A nanobody against an ECF sigma-70 factor

An aspartate on a helix, ringed by hydrogen bonds from the nanobody's CDR3, marked this site on the target, an ECF-subfamily RNA polymerase sigma-70 factor from Sphingobacteriaceae. All structures and binding effects described here were computed, not measured.

Target sequence: MSIQSENIDVVSGLRQGKNHALTILFDRYFTSLCHFATRLVQDSEDAKDIVLVTFNKLWNSRENFHSEQNIKSFLYIAVKNACFDFLKVNGRRLAHHESFSTLDEINEGDFELRQVETELLRKIYEEAAKLPEKCRKVFELTYLEELNSSEIAQQLNISISNVTSQRARAIQLLKIALLDQDLLFFYFLLLTLNRKV

Starting nanobody: QVQLQESGGGLVQAGGSLRLSCAASGTISDSYVMGWYRQAPGKERELVAGILLGVITFYADSVKGRFTISRDNAKNTVYLQMNSLKPEDTAVYYCAVTDPGRLYSSRGADYWGQGTQVTVSS

The predicted pose of the binder on its target:
């Protein structure tokens, strides 16, 4: 039996409630999901528990999947949301985690995590593109072009204090726009990793 | 309300095998983990093996390849086949039903059996 044959059976098998489909998906994604969750919650045992709960959610939603990419996206988004719910519930500990380690450059073992991080950045900049023009330009010059406030002020022909207020407005509007997608915690995580905010 | 009853413990020589059984009474959601913990004298209770949704199995590193967990859904019973037993496996073994969100991070389960003694002599 080839792995490609099992991939085709896995999606249909999951929708039909076949136990072997769930076992295959677990074997395929458990380790990478645990690595992803550990980077977020900084505890491998908590990460494993979060990932196990996510497979319960996958099973309960099993009829809704029509491709393995659907399943993979669901798993990573569900783990992300559960990690952020975990951090929110344990908020007293979170104050000591503000200086999370910067995510290192991707190796082959982290390729799946890099894909998820790329999707998160894409969503942040997709929402940033909807910002009002002036605060959008300040946001882009700050985080894409990495200019300081003096350089931005000069390039946009505005005061430094106006740059600062426009940046704060951009961040506030992004927080509002991302909240209903459970992307707020991804946004905070990415800002922490970049240290430029 | 769930009640758990273990059986199958005992004394065995090193290299031997035992099969533990845990019969559950009451209704257990498939979303819960049924499994086995053990506690050796002077040590903390540790997860040995668990099964989620009747098919997803987990094992402590110290027992991988030697122990096998399985579940008979019709009988509401979980089994732990223990092969190639070592003196280090000597412990009280507890059947447990655990929320998967607390399986690795906590020693607490929602329901525990009374425990069954397993003793492996050299």
């Amino acid at each position: 039996m080839s792995i490609q044959s099992e991939n085709i059976d896995v999606v249909s098998g999951l929708r039909q409630g076949k136990n072997h489909a769930l076992t295959i998906l677990f074997d395929r994604y458990f380790t990478s999901l645990c690595h992803f969750a550990t980077r977020l919650v900084q505890d491998s045992e908590d990460a494993k528990d979060i990932v196990l709960v996510t497979f319960n959610k996958l099973w309960n939603s099993r009829e809704n999947f029509h491709s393995e990419q659907n399943i993979k996206s669901f798993l990573y988004i569900a783990v992300k949301n559960a990690c952020f719910d975990f951090l929110k519930v344990n908020g007293r500990r979170l104050a000591h985690h503000e200086s999370f380690s910067t995510l290192d450059e991707i190796n082959e073992g982290d390729f799946e995590l890099r894909q998820v991080e790329t999707e998160l950045l894409r969503k942040i900049y997709e929402e940033a593109a909807k910002l009002p023009e002036k605060c959008r330009k300040v946001f882009e010059l700050t985080y894409l072009e990495e200019l300081n406030s003096s350089e931005i002020a000069q390039q946009l022909n505005i005061s430094i204090s106006n740059v600062t207020s426009q940046r704060a407005r951009a961040i506030q509007l992004l927080k509002i726009a991302l909240l209903d997608q459970d992307l707020l915690f991804f946004y905070f995580l990415l800002l922490t990793l970049n240290r430029k905010v | 309300q769930v009640q758990l009853q273990e059986s199958g413990g005992g004394l065995v020589q090193a290299g031997g095998s035992l099969r533990l059984s845990c019969a559950a009474s009451g209704t257990i959601s498939d979303s819960y983990v049924m499994g086995w913990y053990r506690q050796a004298p002077g040590k903390e209770r540790e997860l040995v093996a668990g099964i989620l949704l009747g098919v997803i199995t987990f094992y402590a590193d110290s027992v991988k390849g030697r122990f096998t967990i399985s579940r008979d859904n019709a009988k509401n019973t979980v089994y732990l086949q223990m092969n190639s037993l070592k003196p280090e496996d000597t412990a009280v073994y507890y059947c447990a039903v655990t929320d998967p969100g607390r399986l690795y991070s906590s020693r607490g389960a929602d329901y525990w059996g009374q425990g069954t003694q397993v003793t492996v002599s050299s």

Numbering runs sequentially along each chain, not by an antibody scheme. At the start, binder L103, Y104 and S105 surrounded that aspartate, target D49. CDR2 lay across target N19, L22, F26, L52 and W59, and the backbone of binder S31 hydrogen-bonded to target N56. All mutations were in the binder, and each mutant was compared with the parent, the best design up to that point.

1. After G101→A in CDR3, the binder was predicted to hold the target more tightly than the parent did. Alanine, like glycine, only grazed target D49 and V53, but binder L52 gained a contact with target L52. The methyl group may have steadied the loop. This mutant became the parent.

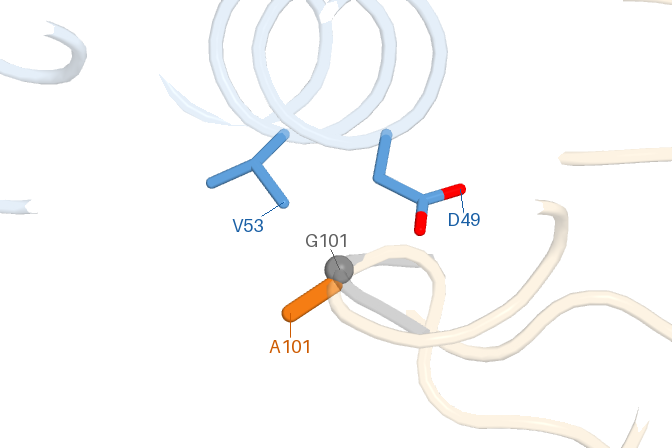
G101→A, with the old residue in gray, the new side chain in orange, and target D49 and V53 in blue. Each close-up shows one of several predicted models, with close polar atoms joined by dashes; the text counts only contacts that most of the models share.

2. Next came I56→E in CDR2, which gave a far looser predicted binder. Isoleucine had rested against target L22 and F26, whereas the mutant could not be placed reliably. Burying a carboxylate against those hydrophobic side chains was probably too costly.

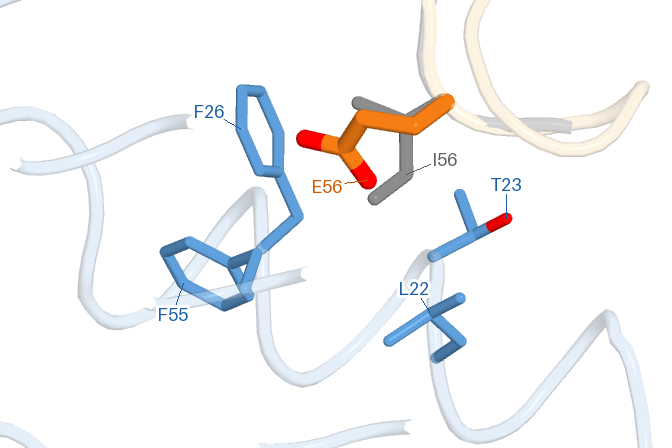
I56→E laid onto the parent's pose, beside target L22, T23, F26 and F55.

3. For S31→L in CDR1 with L52→H and L53→I in CDR2, the prediction was much weaker binding. Binder L31 kept the backbone bond to target N56 and added packing against N56 and N60, while binder I53 still met target L22 and W59. Histidine traded packing against target L52 and N56 for a hydrogen bond to N56. That may have been a poor exchange, but no mutation was isolated.

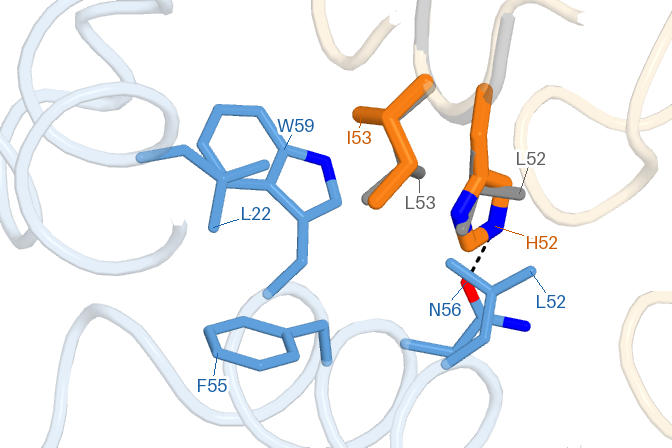
L53→I and L52→H with target L22, L52, F55, N56 and W59.

4. With S31→I, V55→G and A101→G, the modelled grip was far looser than the parent's. Binder I31 lost the backbone bond to target N56, and G55 merely brushed target N19 and T23, where valine had leaned on N19 and L22. Binder L52 and L53 also lost touch with target L52 and L22, respectively. Any of these losses could have contributed.

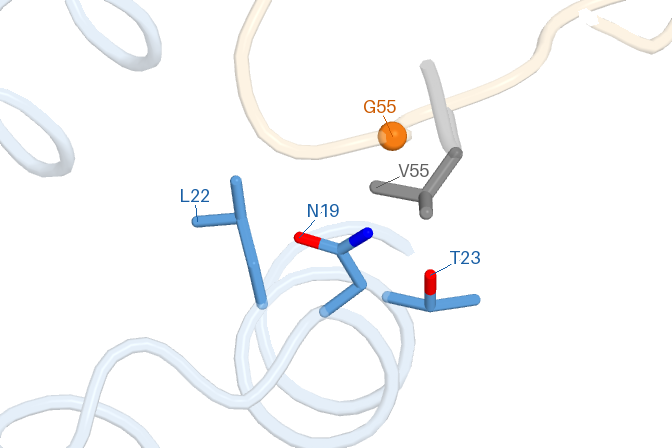
V55→G with target N19, L22 and T23.

5. The next mutation, R107→Y in CDR3, produced a looser binder in the prediction. Neither side chain touched the target consistently, so the contacts did not explain the result.

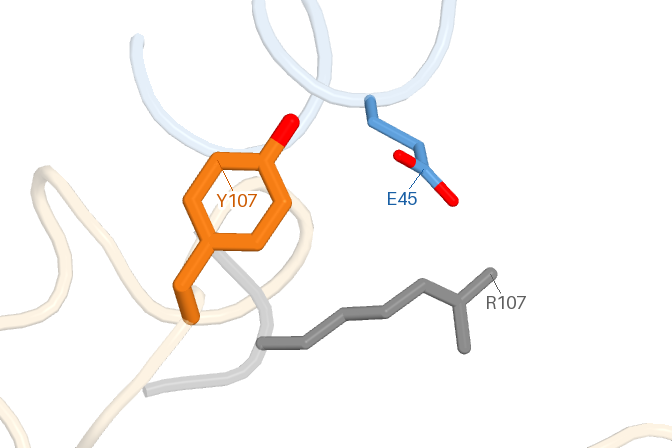
R107→Y with target E45.

6. For D30→S, I56→L and S106→A, the computed outcome was tighter binding. Binder L56 kept target L22 and F26 and also reached F55, while binder positions 30 and 106 made no lasting contact before or after. Leucine, branching farther from the backbone, may have fitted this patch better, though the other mutations could have helped too. All three were carried forward.

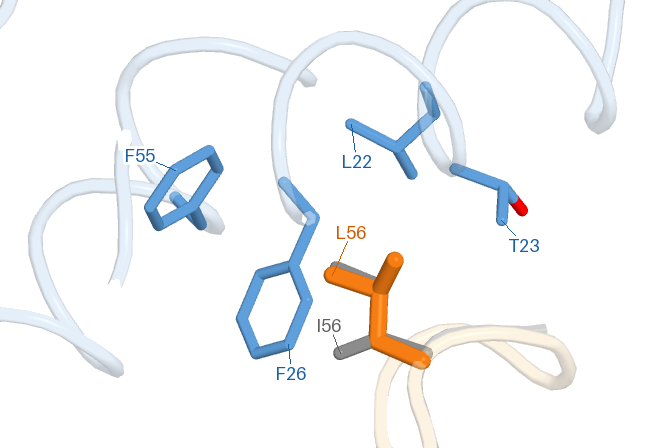
I56→L with target L22, T23, F26 and F55.

7. After L52→F, P100→M and R107→K, the binder was expected to hold on far more loosely than its new parent. Phenylalanine kept target L52 but lost N56, while methionine kept proline's contact with target V53 and added N56. Lysine lacked the salt bridge that R107 made to target E45 in this parent, and binder S31 lost its bond to target N56. New contacts from binder F58 and L103 apparently did not compensate.

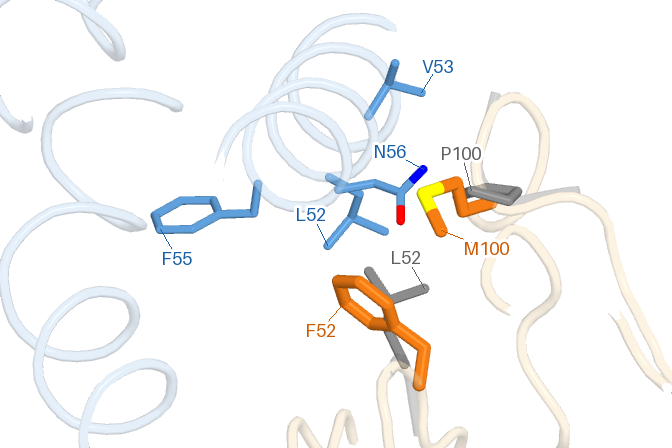
P100→M and L52→F with target L52, V53, F55 and N56.

8. Here L53→F was evaluated alone, and the result was a much weaker predicted binder. The ring kept target L22 and W59 and reached N56. Target L52 gained a contact with binder L103 but lost the one with binder L52. The extra bulk may have nudged CDR2 out of its seat.

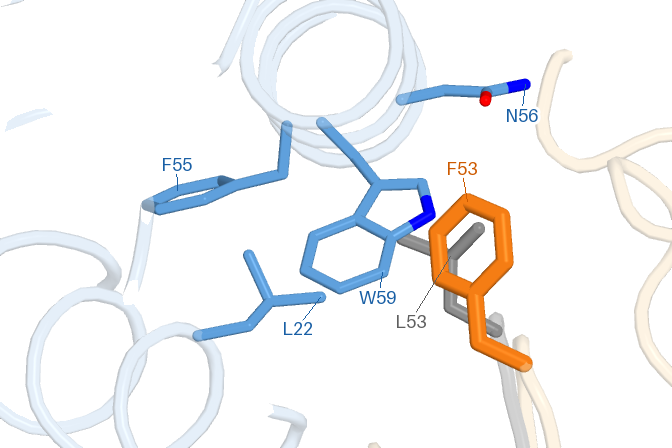
L53→F with target L22, F55, N56 and W59.

9. Y32→L in CDR1 left predicted binding about level with the parent's. Neither residue engaged the target steadily, which was consistent with that result. The mutation was not kept.

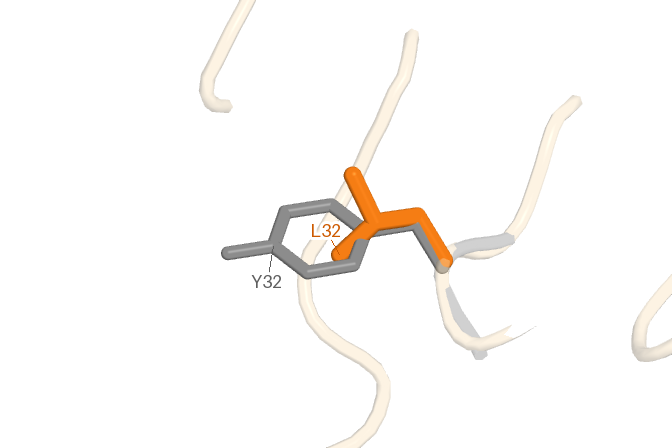
Y32→L, with no target residue near enough to draw.

10. After S105→H in CDR3, the modelled hold was looser than the parent's. Serine had touched target D46 and hydrogen-bonded to D49 through both backbone and side chain. Histidine bonded to target D46 instead, and binder L103 lost its backbone bond to target D49. The imidazole was probably too large to sit where the hydroxyl had.

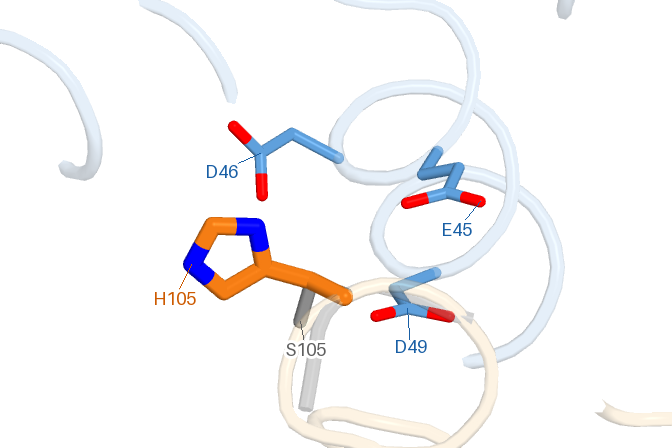
S105→H with target E45, D46 and D49.

11. The next mutant combined L52→N, L53→F and A101→G, and was computed to be a far looser binder. Asparagine swapped packing against target L52 and N56 for a hydrogen bond to N56, phenylalanine again added target N56, and glycine still skimmed target D49 and V53. Binder F58 and L103 gained contacts, but S105 lost target D46 and R107 lost its bridge to target E45. L53→F had been very costly alone, so the others' share was unclear.

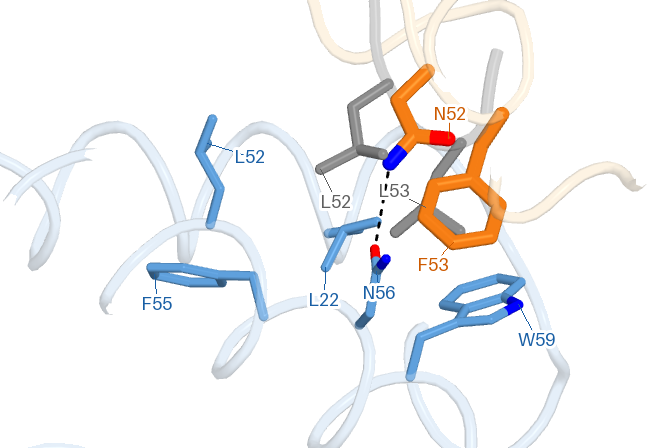
L53→F and L52→N with target L22, L52, F55, N56 and W59.

12. For Y104→G in CDR3, the prediction was much weaker binding. Tyrosine had lain along target E45, K48, D49 and L52, its backbone bonded to D49, and without it no dependable binding mode emerged. Glycine presumably both emptied that surface and slackened the loop.

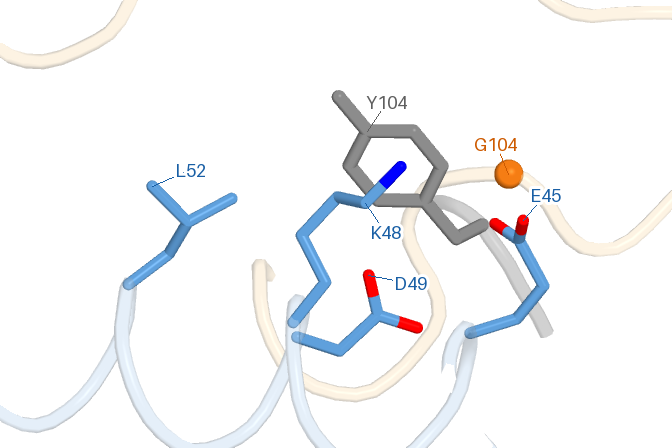
Y104→G with target E45, K48, D49 and L52.

13. With S31→N, T57→S and Y104→K, the binder was predicted to hold on far more loosely, and its position became uncertain. In the parent, S31 had bonded to target N56, T57 had scarcely reached target F26, and Y104 had covered the helix around target D49. Losing the ring was the likeliest cause, given Y104→G, although this mutant did not isolate it.

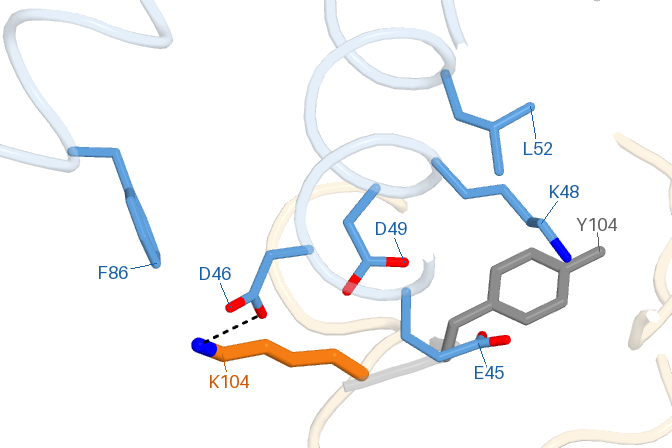
Y104→K with target E45, D46, K48, D49, L52 and F86.

14. Then L103→N in CDR3 was evaluated, giving a far looser predicted binder with no trustworthy placement. Leucine's only steady contact in the parent had been a backbone bond to target D49, which asparagine could in principle also make. However, leucine had touched target L52 in several other models, suggesting that a small polar side chain suited this spot poorly.

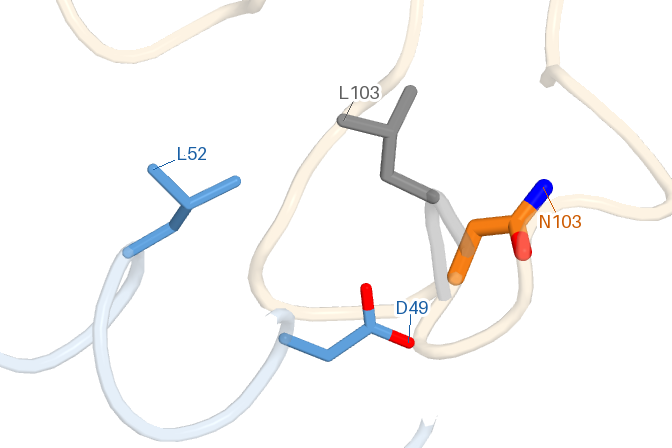
L103→N laid onto the parent's pose, beside target D49 and L52.

15. For L103→Y, the computed outcome was tighter binding than the parent's. Tyrosine kept the backbone bond to target D49 and settled against target L52, while binder F58 gained target F26 and binder S105 gained target E45. The ring probably supplied the broad nonpolar face that asparagine lacked. The mutation was kept.

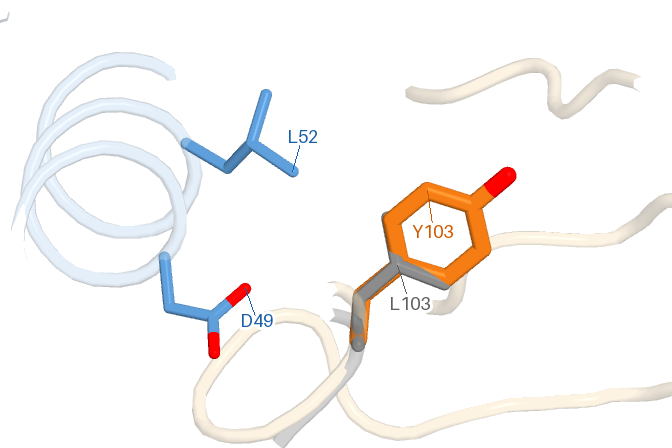
L103→Y with target D49 and L52.

That mutant was the best design overall. It carried D30→S, I56→L, G101→A, L103→Y and S106→A, and was predicted to bind far more tightly than the starting nanobody.

Final sequence: QVQLQESGGGLVQAGGSLRLSCAASGTISSSYVMGWYRQAPGKERELVAGILLGVLTFYADSVKGRFTISRDNAKNTVYLQMNSLKPEDTAVYYCAVTDPARYYSARGADYWGQGTQVTVSS

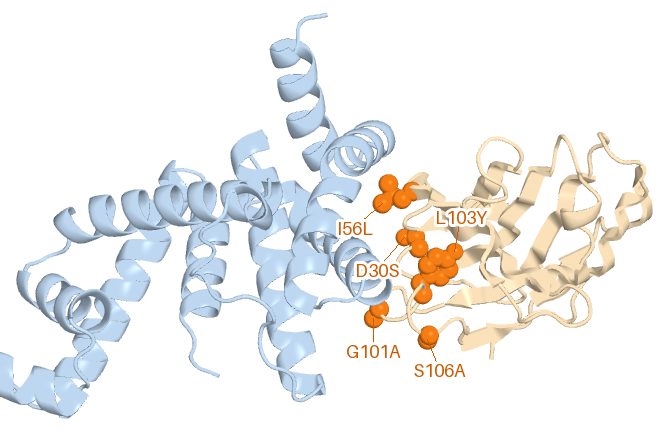
The final complex, with the target in pale blue, the binder in pale orange, and side chains that differ from the start as orange spheres.

Against this target, the predictions favored a CDR3 that hydrogen-bonded to target D49 while covering the helix around it. That meant tyrosines at binder positions 103 and 104 and a small hydroxyl-bearing serine at 105, with alanine preferred over glycine at 101. Binder P100 sat against target L52 and V53, and binder R107 paired with target E45.

In CDR2, the predictions favored hydrophobic side chains of fitting size: leucine at 52 against target L52, at 53 against target L22 and W59, and at 56 against target L22, F26 and F55. Binder V55 and F58 flanked these, and the S31 backbone held target N56. The models argued against a negative charge at binder position 56, an aromatic ring at 53 or 107, asparagine at 103, bulk at 105 and loss of the ring at 104. Replacing binder L52 also fared badly, though it was only tried alongside other mutations.